Researcher: The target is an ester cyclase, with this sequence: MNITARNRMRLLVPAALAALAVGGTTAAASVPSATPAAHSVTAQHHRGTVKQTEAMLDAWLRLWNGDYTQAPGIISPRFTVHAALLDGGDGSGIRGADGLVAWISQTRAAFPDLRFSLQIDPLAAGDRASVRWTATGTYAGGFPGAKAQPGTTVTFTGTDTLRMKNGRFVEYWLNSDTLQLLTQLQAL

The starting design is a 66-residue minibinder: MKPFRSEEDRQLYLELPQRIADIASGADGGPPRFTSKELAEIMSEADRMRRENDPEYLDRLRSKLR

Predicted starting complex, target first:
């Protein structure tokens, strides 16, 4: 597979946390996805779809927790990202499984023990899912402009909005409570 | 988590995962050296070693650059 388009994403390698840029609160005003009142809609189909979605979201959380082994199977080759990155980028250079793995690994480099966990049960409707998470970690240094000492514990939150197609993630909107992170790193 | 021993080690620690991904994919201008499956496995092991504070982490990642 040719991944030449990913070459341009790496101009900002020293900015290890560019991937956790402030997600716009404007995304919080989005029209919700269609919400089927579907408790009774074909219970067998619903359970099968719920089980598949739960497995995909478990794999998604594993990626962010540093286990990338499922990425080639659950991330579409056409996977794209929408995020307000710390370098001012919009995430559009992050593509496919390899791009996602590179981005997550850069994020985790400054917090080697970074741990994402569910804050609330994920929501799913149609081809969309929403994951509200809490991240905790220990700062290892290297965040641009940060005055916090290595060893500082951070806790911050955010929401992943995901589009799925044919059993794979195809599109990702990140909204991160990055002000919490930047305040704790003394990087404002 | 231990502070970095030197600025050079800090920069390597932060840069090396992306360097390996670029080399693997051919983003550095060379031929691709790893499949996406191999890249995922390499980076997962590197992440595990970092989480476990394994002192061989940087040496193992450097070997992938040679």
């Amino acid at each position: 597979m040719n991944i030449t388009a990913r070459n341009r994403m790496r101009l900002l390698v020293p900015a290890a946390l560019a991937a956790l840029a402030v997600g716009g609160t404007t995304a919080a005003a989005s029209v919700p996805s269609a919400t089927p009142a579907a408790h009774s809609v074909t219970a067998q189909h619903h359970r099968g779809t719920v089980k598949q979605t739960e497995a995909m979201l478990d794999a998604w959380l594993r990626l962010w927790n540093g286990d990338y082994t499922q990425a080639p199977g659950i991330i579409s080759p056409r996977f794209t990202v929408h995020a307000a990155l710390l370098d001012g980028g919009d995430g559009s250079g992050i593509r496919g499984a390899d791009g996602l793995v590179a981005w997550i690994s850069q994020t985790r480099a400054a917090f080697p023990d970074l741990r994402f966990s569910l804050q609330i049960d994920p929501l799913a409707a149609g081809d969309r899912a929403s994951v509200r998470w809490t991240a905790t970690g220990t700062y290892a240094g290297g965040f641009p402009g940060a005055k916090a000492q290595p060893g500082t514990t951070v806790t911050f939150t955010g929401t992943d909005t995901l589009r799925m197609k044919n059993g794979r993630f195809v599109e990702y909107w990140l909204n991160s409570d990055t002000l919490q992170l930047l305040t704790q790193l003394q990087a404002l | 988590m231990k502070p970095f021993r030197s600025e050079e080690d800090r920069q390597l620690y932060l840069e090396l995962p992306q360097r390996i991904a670029d080399i693997a994919s051919g983003a550095d201008g060379g031929p691709p050296r790893f499949t996406s499956k191999e890249l995922a496995e390499i980076m997962s092991e590197a992440d595990r070693m970092r989480r476990e504070n394994d002192p061989e982490y940087l040496d193992r990642l450097r070997s992938k650059l040679r």

How does it sit?

Modeller: Every structure and binding outcome here is a computational prediction, not a measurement. The binder's first helix lies against target Ser105, Ala109, Ala110, Pro112 and Gly142. Its second helix covers target Tyr68, Pro72 and Val101, with polar links to target Asp98 and Arg108. Its opening loop touches the target around Ala140.

Researcher: Compare each binder variant with the best design so far. Would p.Tyr13Phe be worth keeping?

Modeller: Not especially; predicted binding barely changes, so tyrosine stays. The ring, in the first helix, still rests against target Ala109 and Pro112. Removing the hydroxyl costs a hydrogen bond to the Ala109 backbone, which apparently contributes little.

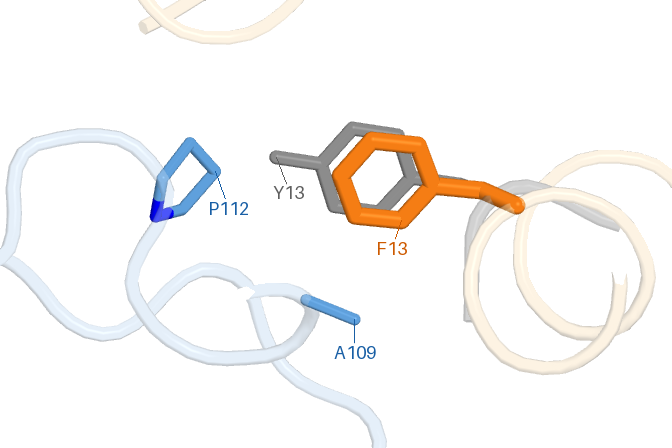
The p.Tyr13Phe site beside target Ala109 and Pro112, with the old side chain gray, the new one orange and target residues blue. Each close-up shows one of several predicted models, with close polar atoms joined by dashes; the text counts only contacts that most of the models share.

Researcher: Does p.Arg50Met help, hurt or make no difference?

Modeller: It helps predicted binding and is carried forward. In the second helix, arginine only grazes target Ser105, Arg108, Ala109 and Pro112, and methionine just brushes Pro112. The binder shifts, gaining contacts with target Gly141, Ala109 and Asp113 while losing one with Gly142. Removing a positive charge near target Arg108 may ease repulsion.

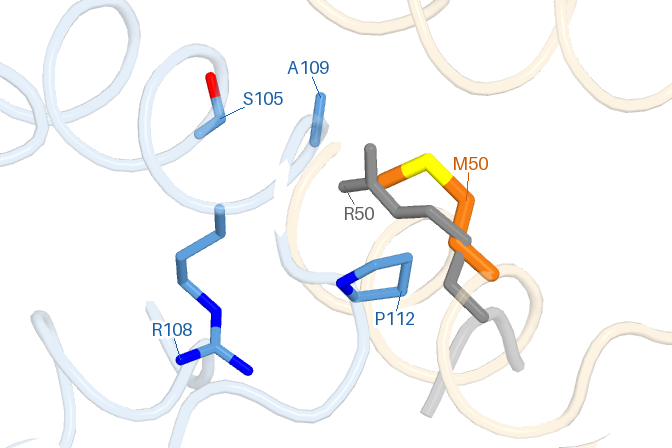
Mutation p.Arg50Met with target Ser105, Arg108, Ala109 and Pro112.

Researcher: I'm thinking about p.Ser36Lys. Worth it?

Modeller: Probably not; binding is predicted to fall. This second-helix serine touches target Pro72 and hydrogen-bonds to Asp98. Lysine forms a salt bridge with that aspartate but leaves the proline, and binder Leu39 loses its contact with the aspartate. Close fit seems to outweigh charge pairing.

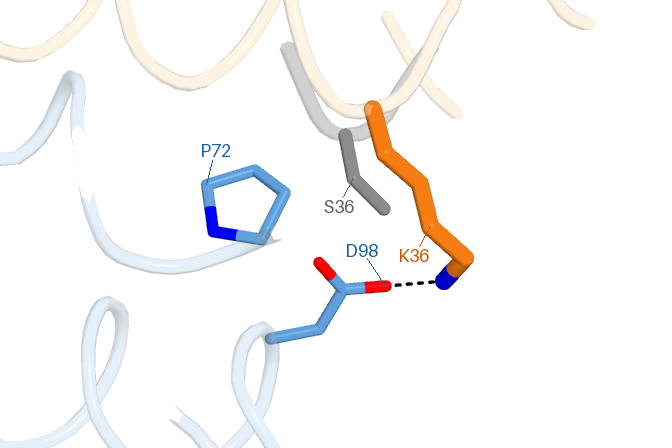
Mutation p.Ser36Lys with target Pro72 and Asp98.

Researcher: After p.Arg10Lys, how well does it bind?

Modeller: Less well, the prediction suggests. In the current pose, this first-helix arginine hydrogen-bonds to the backbone of target Ala140 and leans on Pro150. Lysine only skims target Ala140 and Gly141, and binder Phe4 loses its packing there. Positive charge alone seems insufficient.

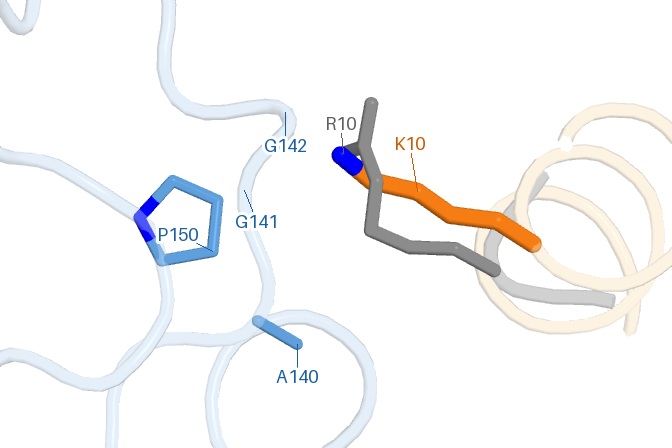
Mutation p.Arg10Lys with target Ala140, Gly141, Gly142 and Pro150.

Researcher: If p.Pro17Val were adopted, would it be worth keeping?

Modeller: Not especially; computed binding is about the same, so proline stays. From the first helix it meets target Ser105, Gln106 and Ala109, whereas valine hardly reaches the first two. The pose shifts and binder Arg10 gains a hydrogen bond to the backbone of target Gly141, perhaps compensating.

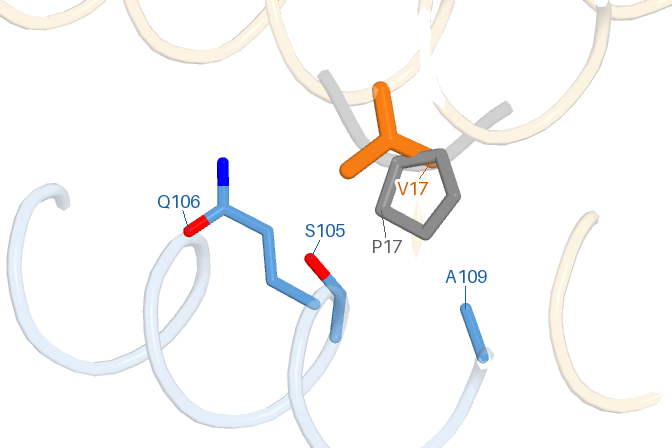
Mutation p.Pro17Val with target Ser105, Gln106 and Ala109.

Researcher: How would you rate p.Asp47Glu?

Modeller: It hurts predicted binding badly. This second-helix aspartate touches target Gly66 and forms a salt bridge with Arg108. Glutamate keeps both and adds a hydrogen bond to target Tyr68, though binder Arg51 leaves target Asp113. The contacts don't explain so large a drop.

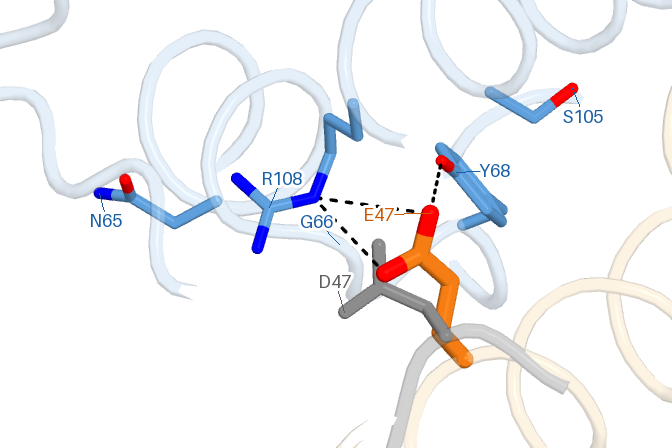
Mutation p.Asp47Glu with target Gly66, Tyr68 and Arg108.

Researcher: Is p.Ala40Val worth it?

Modeller: Probably not; binding is predicted to fall sharply. Alanine's methyl group, in the second helix, nestles against target Tyr68 and Pro72. With valine, the binder cannot be placed reliably. There may be no room for a branched side chain.

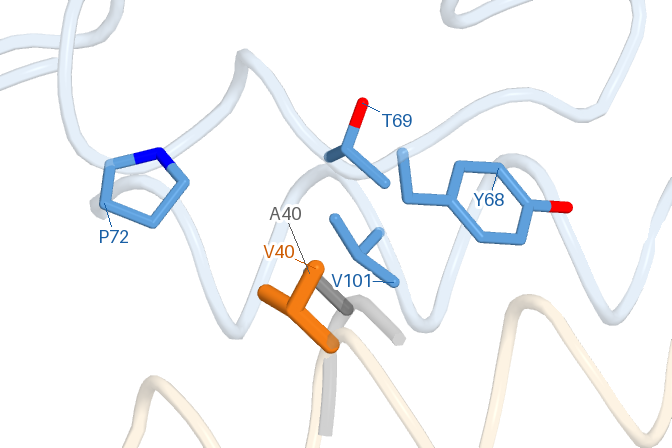
Mutation p.Ala40Val with target Tyr68, Thr69, Pro72 and Val101.

Researcher: How well does it bind after p.Ser44Gln?

Modeller: Far less well, by prediction. Serine, also in the second helix, hydrogen-bonds to the backbone of target Tyr68. Glutamine leaves the binding arrangement uncertain, possibly because it is too long for such a close approach.

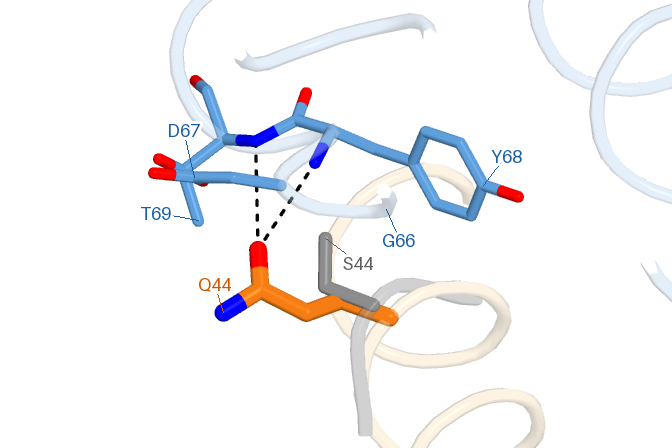
Mutation p.Ser44Gln with target Gly66, Asp67, Tyr68 and Thr69.

Researcher: Would p.Arg10Leu be worth adopting?

Modeller: No, modelled binding declines. Leucine touches target Gly141 but gives up arginine's hydrogen bond to target Ala140 and contact with Pro150. Taken with lysine, this suggests that arginine's reach and broad hydrogen-bonding tip matter.

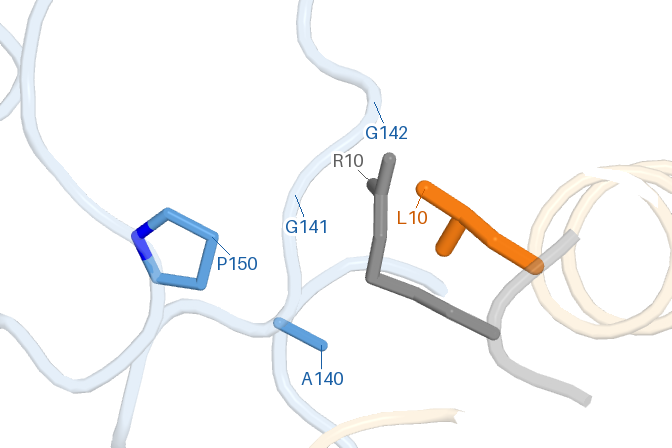
Mutation p.Arg10Leu with target Ala140, Gly141, Gly142 and Pro150.

Researcher: Is p.Ser44Tyr helpful, harmful or neutral?

Modeller: Very harmful to predicted binding. The ring lies against target Gly66, Asp67 and Thr69, but the hydrogen bond to the Tyr68 backbone disappears. Binder Asp47 and Arg51 also lose packing. As with glutamine, bulk seems a poor substitute for serine's short polar link.

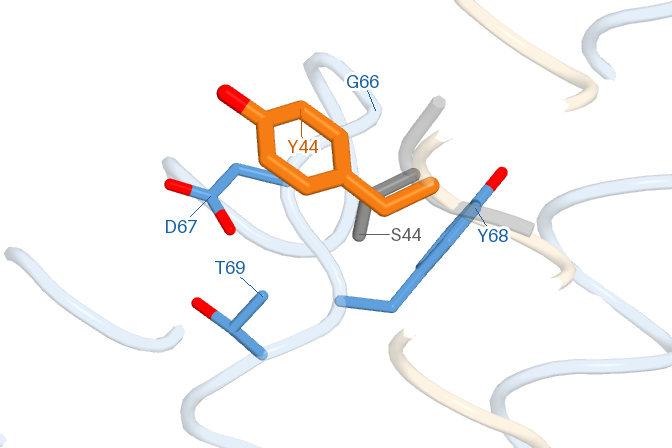
Mutation p.Ser44Tyr with target Gly66, Asp67, Tyr68 and Thr69.

Researcher: What about p.Lys64Tyr? Worth it?

Modeller: Probably, yes. A gain in binding is predicted, and it joins p.Arg50Met in the best design so far. Neither residue at this third-helix position touches the target consistently. Contacts shuffle elsewhere, with binder Met50 settling onto target Pro112, but they offer no clear explanation.

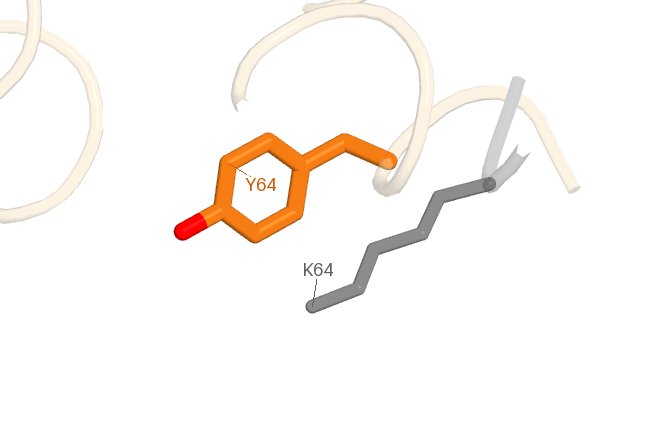
Mutation p.Lys64Tyr, with the old binder laid onto the new pose and no target residue close enough to draw.

Researcher: After p.Ser36Ala, how well does it bind?

Modeller: It is expected to bind less well. Alanine keeps the contact with target Pro72 but cannot hydrogen-bond to Asp98. Lysine and alanine each engage only one of those partners, so serine's advantage may be reaching both.

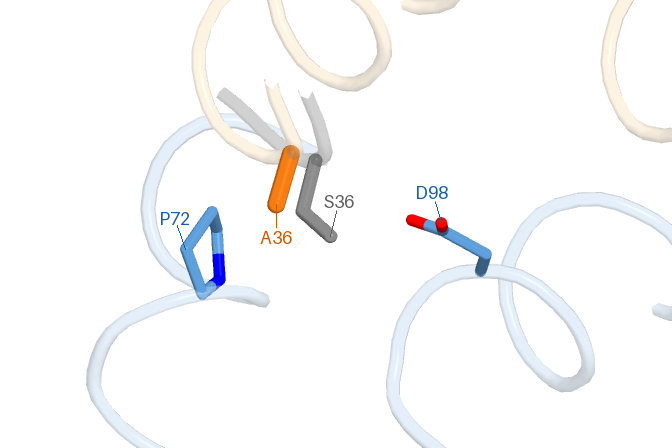
Mutation p.Ser36Ala with target Pro72 and Asp98.

Researcher: Would p.Phe34Tyr be worth keeping?

Modeller: Not especially; predicted binding hardly moves, so phenylalanine stays. Neither ring in this binder loop makes lasting contact with the target, which probably leaves the added hydroxyl little to do.

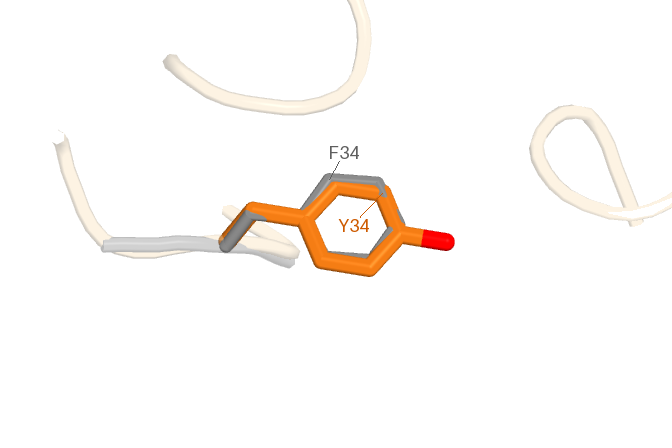
Mutation p.Phe34Tyr, with the old binder overlaid on the new pose and no target residue near enough to show.

Researcher: Does p.Phe4Val help, hurt or change nothing?

Modeller: It helps computed binding and is carried forward too. Phenylalanine in the opening loop now only grazes target Ala140, and valine has no stable contact. The backbone of binder Leu14 gains a hydrogen bond to target Gln106, while binder Tyr13 loses packing against target Ala109. The benefit is probably indirect.

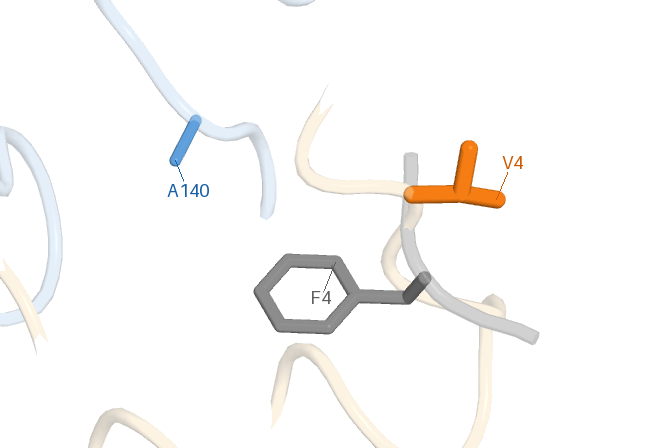
Mutation p.Phe4Val with target Ala140.

Researcher: I'm considering p.Leu14Asn. Worth it?

Modeller: Probably not; a large fall in binding is predicted. This first-helix leucine covers target Ala109, Ala110 and Gly142. Asparagine scarcely reaches them, and the backbone hydrogen bond to target Gln106 goes. A polar amide seems ill-suited to this small nonpolar patch.

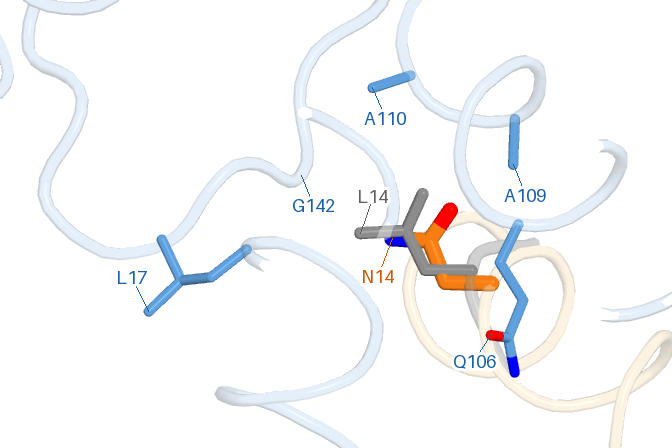
Mutation p.Leu14Asn with target Gln106, Ala109, Ala110 and Gly142.

Researcher: With p.Pro17Val on the current design, how well does it bind?

Modeller: Less well, according to the prediction. Proline rests on target Ser105 and Gln106, while valine only brushes Ser105. Binder Leu14 also loses its hydrogen bond to target Gln106 and its contacts with Ala110 and Gly142. That bond is absent from the earlier design, which may be why the same mutation is neutral there.

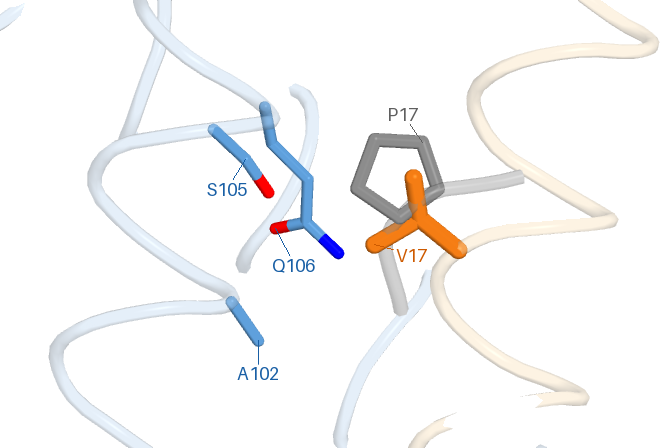
Mutation p.Pro17Val with target Ala102, Ser105 and Gln106.

Researcher: If p.Met50Ala were adopted, would it be worth keeping?

Modeller: No, predicted binding declines. Methionine now lies against target Arg108, Ala109 and Pro112, whereas alanine just skims Pro112. Binder Leu14 again loses its backbone hydrogen bond. Since alanine is also uncharged, methionine probably contributes useful packing beyond removing arginine's charge.

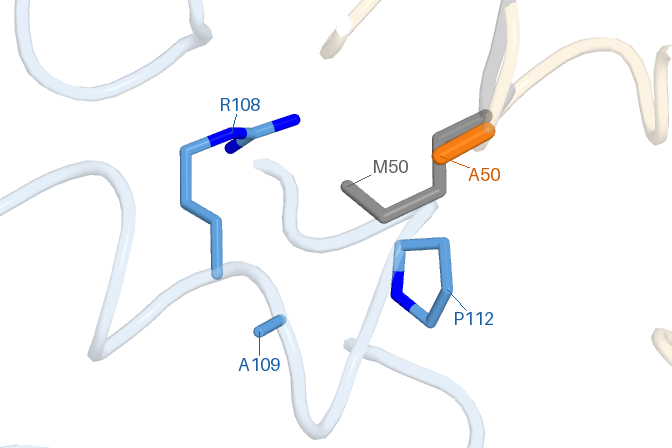
Mutation p.Met50Ala with target Arg108, Ala109 and Pro112.

Researcher: Which design is best overall?

Modeller: The one carrying p.Phe4Val/p.Arg50Met/p.Lys64Tyr. It is predicted to bind far better than the start, with a confidently modelled interface. Its sequence is: MKPVRSEEDRQLYLELPQRIADIASGADGGPPRFTSKELAEIMSEADRMMRENDPEYLDRLRSYLR

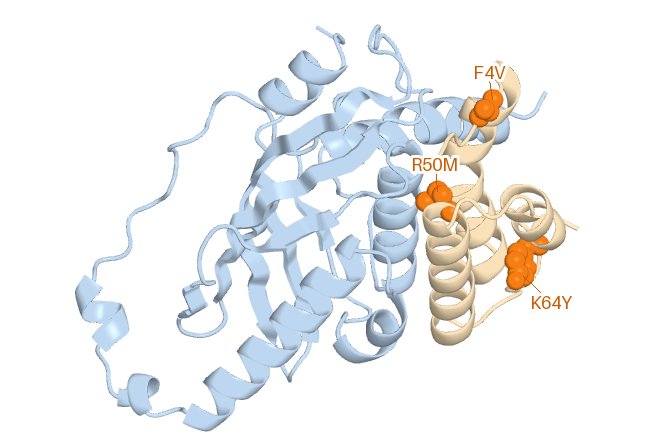
The whole final complex, with the target pale blue, the binder pale orange and side chains that differ from the start as orange spheres.

Researcher: What does this target want from a binder?

Modeller: The predictions favor a close-fitting second helix with small side chains: Ser36 hydrogen-bonding to target Asp98, Ala40 against target Tyr68 and Pro72, and Ser44 bonding to the target's Tyr68 backbone. Further along, they favor the short acidic Asp47 opposite target Arg108, and the long, uncharged Met50 beside it. Binder Leu39 and Met43 add nonpolar contacts, though no variant tests them.

In the first helix, they favor Arg10 reaching the target loop around Gly141, hydrophobic Leu14 over target Ala109 and Ala110, and compact Pro17 against target Ser105 and Gln106. Binder Val4 and Tyr64 are preferred without steady contacts, so they offer no clear chemical rule.

Above all, avoid enlarging binder positions 40, 44 and 47, or putting a polar residue like asparagine at 14. An added salt bridge or hydrogen bond does not by itself mean better predicted binding.